The target is a toxin of the RelE/ParE family, part of a type II toxin-antitoxin system from Bacillota. The binding site spans one face of a helix, a nearby strand and a bit of loop.

Target sequence: MQTPENASGQLDRLEACIMDLAHMPKRYRQYELEPWKSRGLRVAPVDNYLVLYIPDDDTQVVTIIRVMYGGRDVDTQLNRFTKTK

The binder is a 124-residue nanobody, starting from this sequence: QVQLQESGGGLVQAGGSLRLSCTTSGRTSSLRVLSWFRQAPGEEREFVGAISWGGGIVYYADSVKGRFTISRDNAKNTFYLQMNSLKTEDTAVYYCAAGTSFVYQEIPEDMKYWGQGTQVTVSS

Co-folded model of the target and the binder:
Amino acid sequence: MQTPENASGQLDRLEACIMDLAHMPKRYRQYELEPWKSRGLRVAPVDNYLVLYIPDDDTQVVTIIRVMYGGRDVDTQLNRFTKTK
Amino acid sequence: QVQLQESGGGLVQAGGSLRLSCTTSGRTSSLRVLSWFRQAPGEEREFVGAISWGGGIVYYADSVKGRFTISRDNAKNTFYLQMNSLKTEDTAVYYCAAGTSFVYQEIPEDMKYWGQGTQVTVSS
């Protein structure tokens, strides 16, 4: 089994970001297009990944919507969640 | 060194609701995630959703979003899977599993501890 430190380091940073989201949930940019903007969707970049999430201040729970590679597909991925409205 | 025990399974009609519990015991300090999986006969184990061990972060499979909610009782060593608007396709044995990485919450092979499973049967 190969254990390259660079791959482990990138995954460690991704996990650290995700686990820290509940601590300061509004530190990352809000997505600018509706209906996701009004729902509070935020985008946290981590290396080559984007973490899309919605914090709920009332319950202090953060819902991860997607962990995705790269940025070009964000609008397409989110449109799949809104296709019936 | 860690034990997980599911409960709350049973028979329910389509459109109904059921709440599963996962009680944890033992040395949990290294655990980062509690995931729910399910397995129908002849099928591979399927990820349902996950919650961070502290309870603040959740993630759901697309097939259950909006119908299922995962939570933790802050005063107890118990996690819950609330299942609403149940469909016959939700029929399966449901497992809770605990792992050390939230990034791998969807991969059964990365889970360190497993419960024994509880049967959920949804009738039409």
């Amino acid at each position: 089994m190969q254990t390259p430190e660079n791959a482990s380091g990138q995954l460690d940073r991704l996990e650290a970001c995700i686990m820290d989201l509940a601590h300061m949930p509004k530190r990352y940019r809000q997505y600018e297009l509706e209906p996701w903007k009004s729902r509070g969707l935020r985008v946290a970049p981590v290396d080559n990944y984007l973490v899309l999430y919605i914090p709920d201040d009332d319950t202090q729970v953060v819902t991860i919507i997607r962990v995705m590679y790269g940025g070009r597909d964000v609008d397409t991925q989110l449109n799949r969640f809104t296709k019936t409205k | 060194q860690v034990q997980l025990q599911e409960s709350g399974g049973g028979l329910v009609q389509a459109g109904g609701s059921l709440r599963l519990s996962c009680t944890t015991s033992g040395r949990t300090s290294s655990l980062r995630v509690l995931s729910w999986f399910r397995q129908a006969p002849g099928e591979e184990r399927e990820f349902v959703g996950a919650i961070s061990w502290g309870g603040g972060i959740v993630y759901y499979a697309d097939s259950v979003k909006g119908r299922f909610t995962i939570s933790r009782d802050n005063a107890k060593n118990t996690f819950y899977l609330q299942m609403n608007s149940l469909k016959t396709e939700d029929t399966a044995v449901y497992y809770c599993a605990a792992g050390t990485s939230f990034v791998y919450q969807e991969i059964p092979e990365d889970m360190k501890y497993w419960g024994q499973g509880t049967q959920v049967t949804v009738s039409s």

Every structure and binding effect here is a model's prediction, presumably a reasonable guess, and none is a measurement. Residues are numbered sequentially along each chain, not by an antibody scheme.

At the outset, the nanobody's CDR3 loop lies against the target helix at L11, L14, E15, I18 and M19. CDR2 reaches that helix too, and pairs its backbone with the target strand at V62 and I64. Each step mutates the best design so far, called the parent. All mutations are in the nanobody.

Step 1 combines R32→Y and V58→T. R32, in CDR1, only grazes the target's E15 and M19. V58, in CDR2, rests against target V61 and T63 while its backbone hydrogen-bonds to V62 and I64. In simulations of the complex, the variant is predicted to bind far less favorably than the parent. The model cannot place it with confidence, so there are no new contacts to read. Losing a positive charge near E15 could hurt, as could making the strand contact more polar, but the two effects can't be separated.

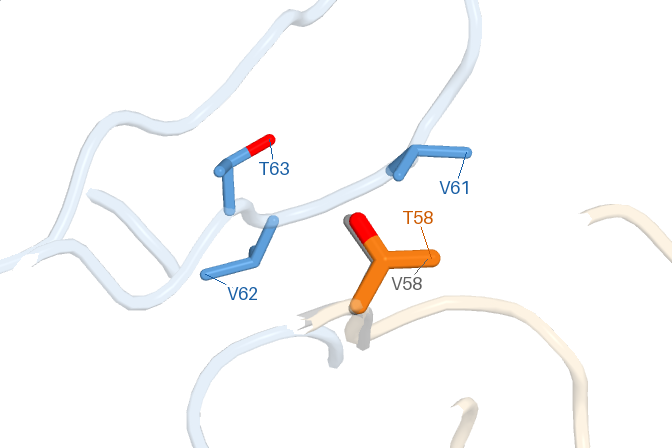
V58→T, laid onto the parent's pose, with the old side chain in gray, the new one in orange and target V61, V62 and T63 in blue. These views use one predicted model apiece and draw its polar contacts as dashes; the text goes by what most predictions agree on, which may be fewer bonds.

Step 2 is I57→V, which shortens a CDR2 side chain touching the target's I18, M19 and I64. According to the prediction, this variant binds better than the parent, and it takes over that role. Valine keeps I18 and I64, while the nanobody's R32 picks up the contact with M19. A smaller hydrophobic group may settle more easily between helix and strand in this particular design, though the contacts give no firm explanation.

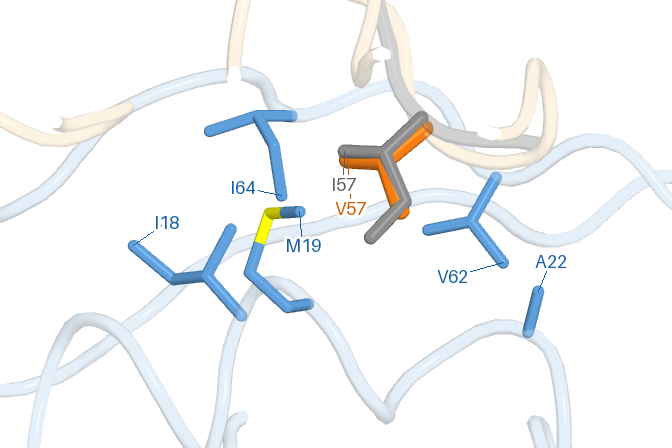
I57→V among target I18, M19, A22, V62 and I64.

Step 3 makes D110→S, at a CDR3 position with no lasting target contact. The predicted verdict is that binding holds about steady, so the parent stays. Serine doesn't engage the target either, which suggests that the negative charge here matters little to the interface.

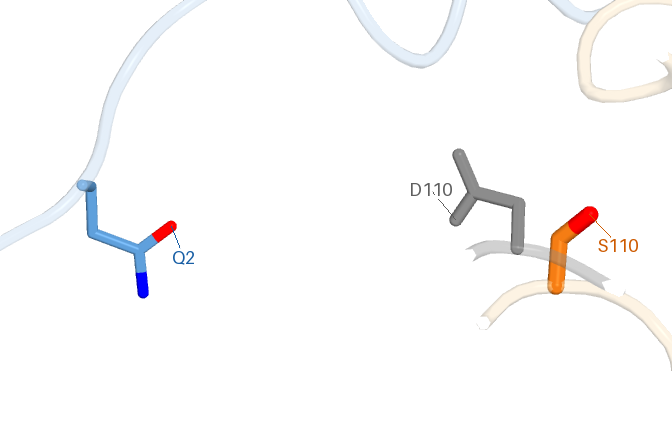
D110→S, shown with target Q2.

Step 4 tries V103→L in CDR3, where valine sits against L14 and E15 of the target helix. The mutation improves predicted affinity and is carried forward. Leucine keeps both neighbors and also reaches target L11, although the nanobody's S101 loses its hydrogen bond to E15. Covering more of the helix's hydrophobic face with a longer side chain plausibly outweighs that loss.

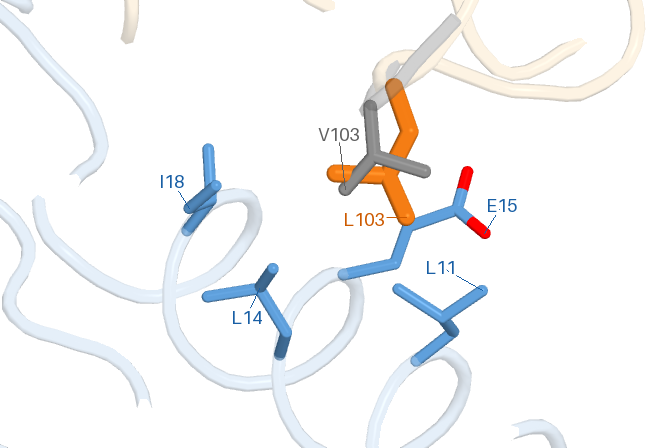
V103→L beside target L11, L14, E15 and I18.

Step 5 pairs S52→W with F102→M. S52, in CDR2, touches target M19. F102, in CDR3, lies over the target's I18 and M19 and hydrogen-bonds to E15 through its backbone. We'd expect binding to be far weaker than the parent's, and no reliable arrangement of the complex emerges. Tryptophan may be too large for the space by M19, or flexible methionine may be a poor substitute for a flat ring. Either could account for the result.

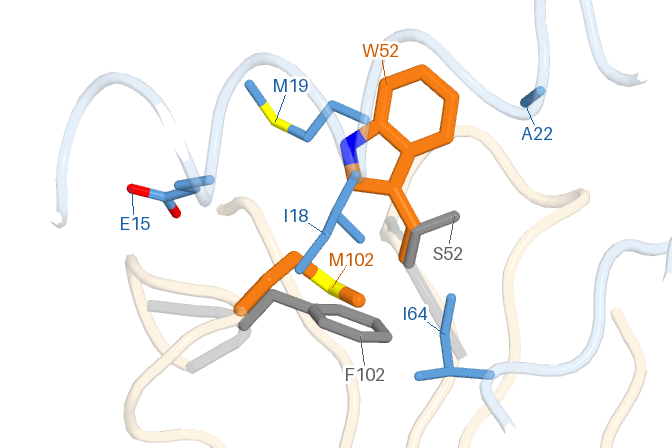
S52→W and F102→M with target E15, I18, M19, A22 and I64.

Step 6 combines S52→I and G56→D, both in CDR2. The serine meets target M19, and the glycine makes a backbone hydrogen bond with target V62. After these mutations, computed affinity is much lower, and the binding position is again uncertain. Crowding at 52 would fit both this step and the last, but neither tests that position alone, and the new negative charge beside the strand could also be responsible.

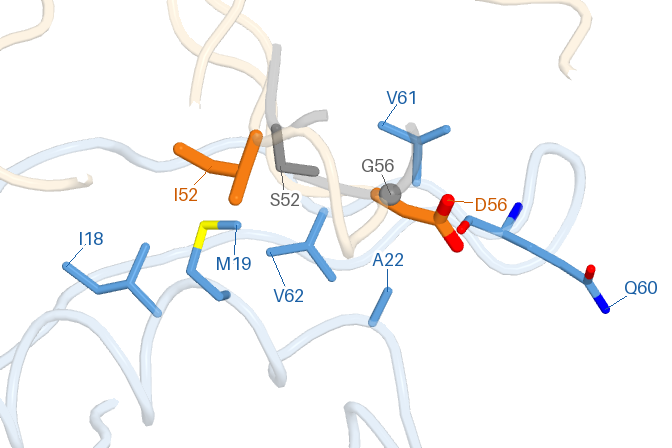
S52→I and G56→D, laid onto the parent's pose, with target I18, M19, A22, Q60, V61 and V62.

Step 7 is V57→T. In the current parent, this valine nestles among the target's I18, M19 and I64. As modelled, the variant binds far less favorably than the parent. Threonine touches target I18, V62 and I64 and hydrogen-bonds to the backbone of I18, and the nanobody's S101 regains its bond to E15. Because threonine is nearly the same shape as valine, polarity is the likely problem. Burying a hydroxyl among hydrophobic groups means stripping away its water, a cost that a new hydrogen bond need not repay.

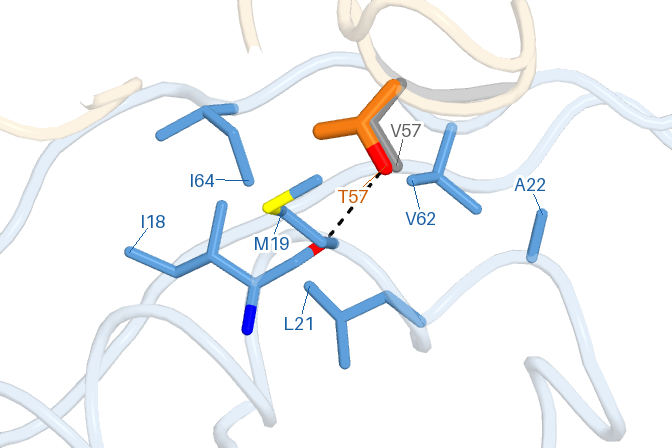
V57→T among target I18, M19, L21, A22, V62 and I64.

Step 8 makes K112→L, replacing a CDR3 lysine that has no consistent contact with the target. According to the prediction, the variant binds about as well as the parent, which stays in place. Leucine also remains clear of the target, probably explaining why such a different side chain has so little effect.

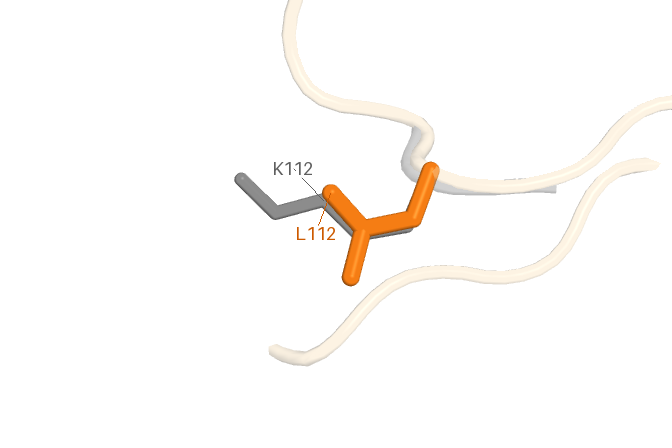
K112→L, with no target residue close enough to draw.

Step 9 tries T100→S in CDR3, where threonine just brushes target E15. The model's verdict is essentially unchanged binding, and the mutation is not kept. Serine brushes E15 just as lightly, so threonine's extra methyl group seems to contribute little.

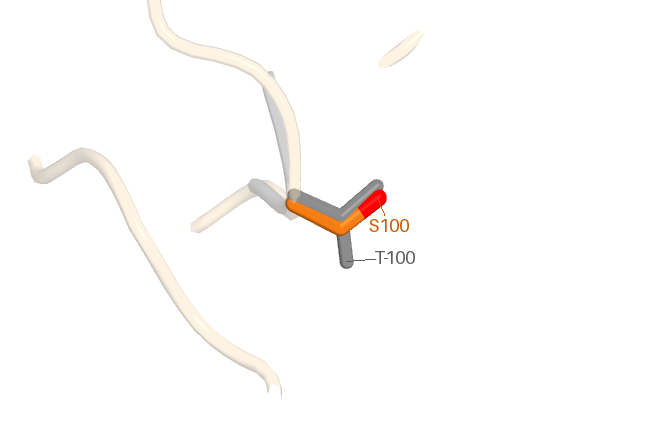
T100→S, with no target residue near enough to appear.

Step 10 is F102→K, replacing the ring that covers target I18 and M19 at a position whose backbone bonds to E15. This sharply weakens predicted affinity. Lysine keeps the backbone bond and the same neighbors, but a salt bridge that the parent's R32 makes with target E15 disappears. A slender, charged side chain is probably a poor cover for this hydrophobic patch, and it may also disturb the nearby arginine. Touching the same residues does not mean suiting them equally well.

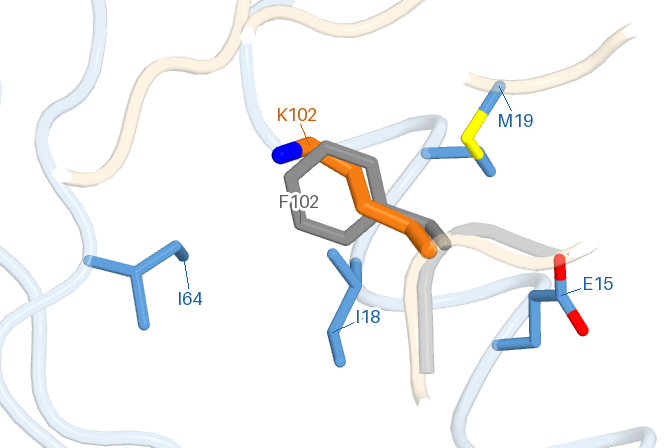
F102→K with target E15, I18, M19 and I64.

Step 11 combines Y104→K with K112→L, both in CDR3. Y104 only skims target L11 in this parent, and K112 has no regular partner on the target. We'd expect this variant to bind more strongly, and it becomes the parent with both mutations. Neither new side chain holds a contact with the target. Since K112→L alone makes little difference to the same parent in step 8, Y104→K is the likely source of the gain, by itself or in combination. The contacts don't reveal why.

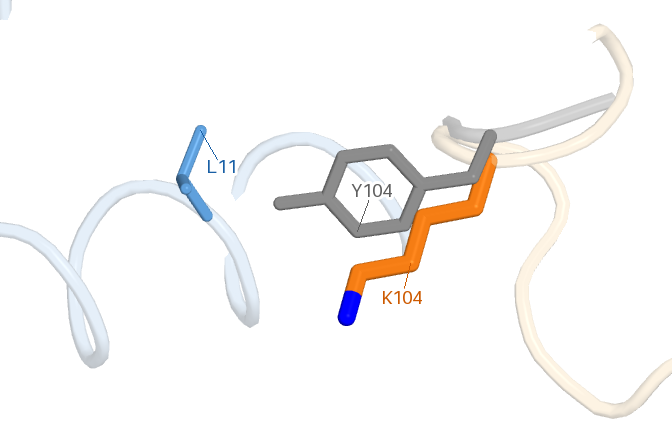
Y104→K, shown with target L11.

Step 12 makes G56→R, at the CDR2 glycine whose backbone pairs with target V62. After this mutation, modelled affinity is about the same, so glycine stays. Arginine preserves the backbone bond, leans on target A22 and hydrogen-bonds to Q60, while the nanobody's R32 loses its salt bridge to E15. The gains and the loss may cancel. Position 56 does appear to have room for a long side chain, so simply losing glycine is unlikely to explain step 6.

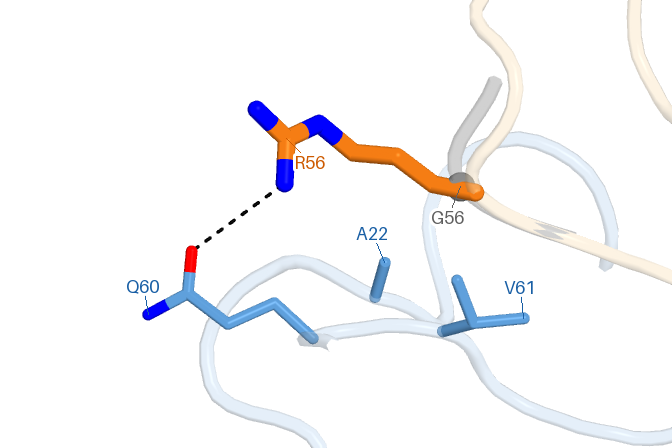
G56→R beside target A22, Q60 and V61.

Step 13 pairs V58→R with L103→M. V58 bonds to the target strand through its backbone and touches V61 and T63, while L103 covers target L11, L14 and E15. In simulations, the variant is predicted to bind less favorably than the parent. Arginine keeps the strand contacts and adds a hydrogen bond to T63. Methionine trades L11 for I18, and the nanobody's V57 gains contact with target M19. The cost could come from uncovering L11 or from placing a charge beside hydrophobic V61.

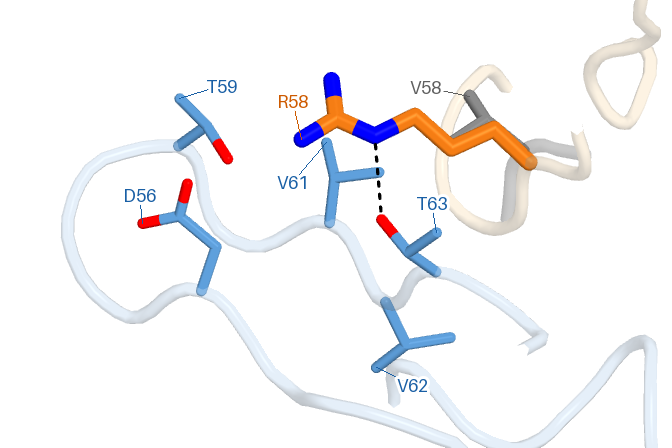
V58→R with target D56, T59, V61, V62 and T63.

Step 14 combines V57→I and Q105→A. V57 now touches target I18 and I64, and Q105, in CDR3, makes no stable contact. According to the prediction, the variant binds much like the parent, and neither mutation is kept. Isoleucine now meets target L21, A22, V62 and I64, while alanine stays out of the interface. Target E15 loses its salt bridge with R32 and its packing against F102. Valine's advantage in step 2 may therefore depend on the surrounding sequence, or Q105→A may be offsetting a loss.

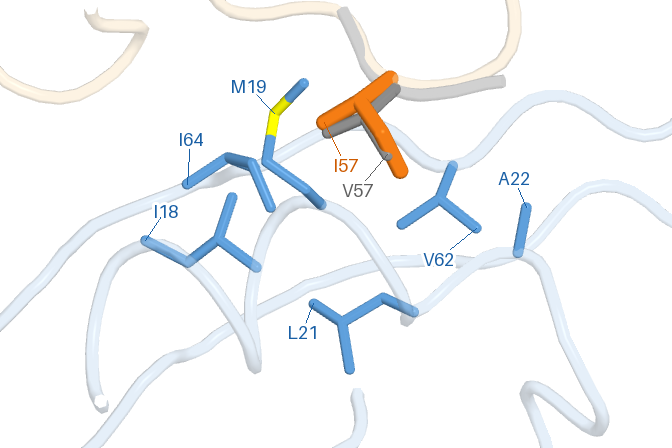
V57→I among target I18, M19, L21, A22, V62 and I64.

Step 15 tries L103→F, at the leucine spanning target L11, L14 and E15. The computed verdict is worse binding. Like methionine in step 13, phenylalanine contacts L14, E15 and I18 but lets go of L11, and the nanobody's V57 again picks up target M19. Of the side chains tried here, only leucine reaches L11, which suggests that shape matters more than hydrophobic bulk.

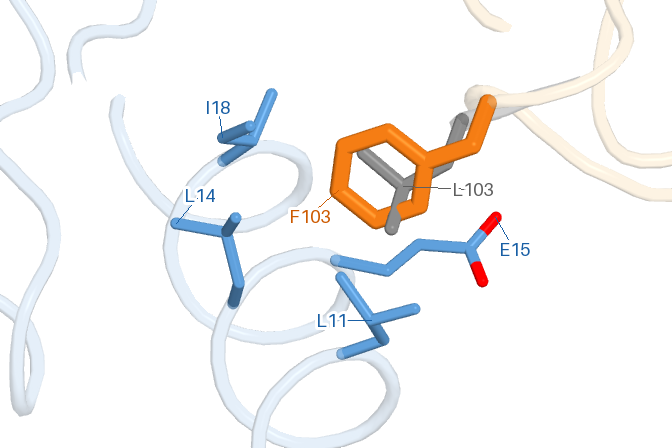
L103→F beside target L11, L14, E15 and I18.

Step 16 is R32→K, at the CDR1 arginine that forms a salt bridge with target E15. It leaves predicted affinity roughly as it is, and the parent stays. Lysine keeps the bridge and touches target M19. Elsewhere in the nanobody, V57 also meets M19, and the backbone of L103 hydrogen-bonds to E15. Either positive side chain seems able to do the job, with no clear benefit from the added contacts.

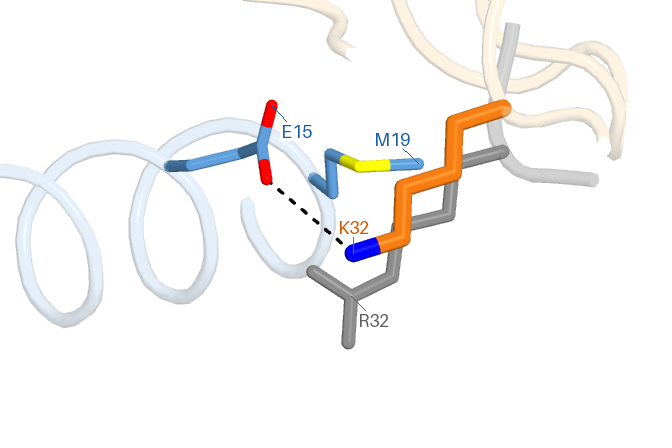
R32→K with target E15 and M19.

The best design overall is the one from step 11. It carries I57→V, V103→L, Y104→K and K112→L, and is predicted to bind far better than the starting nanobody, with a confidently modelled interface.

Final sequence: QVQLQESGGGLVQAGGSLRLSCTTSGRTSSLRVLSWFRQAPGEEREFVGAISWGGGVVYYADSVKGRFTISRDNAKNTFYLQMNSLKTEDTAVYYCAAGTSFLKQEIPEDMLYWGQGTQVTVSS

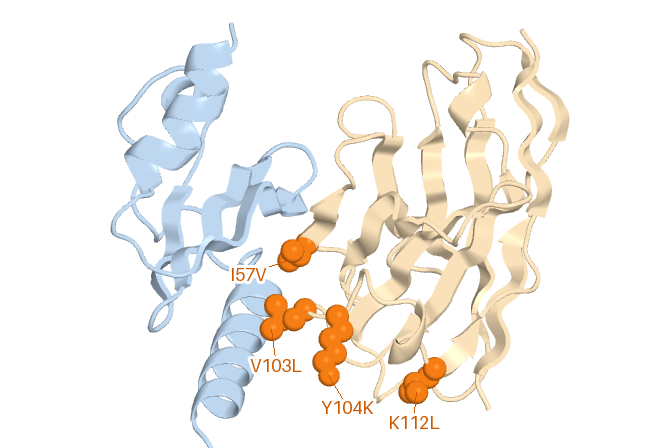
The whole final complex, with the target in pale blue, the nanobody in pale orange and side chains that differ from the start as orange spheres.

Against this target, the predictions favor well-fitted hydrophobic cover for the helix. That means phenylalanine at nanobody position 102 over the target's I18 and M19, and leucine at 103 across L11 and L14. Position 57 bridges helix and strand and does best with a nonpolar side chain, valine or, in some settings, isoleucine. Along the target strand, the backbones of nanobody positions 56 and 58 pair with V62 and I64, while the nanobody's V58, Y59 and Y60 cover target V61, T63 and I64. The polar anchor is target E15, met by arginine or lysine at 32 and by hydrogen bonds from S101 and the backbone of F102. Lysine also appears preferable to tyrosine at 104, for reasons the contacts leave open.

The predictions argue against a hydroxyl at 57, a lysine at 102 and side chains at 103 that miss target L11. Bulk at 52 is suspect too, though it appears only alongside other mutations. Positions 100, 110 and 112 tolerate the changes tried, as 56 does arginine. Extra hydrogen bonds do not reliably raise predicted affinity here, so the fit of the hydrophobic side chains comes first.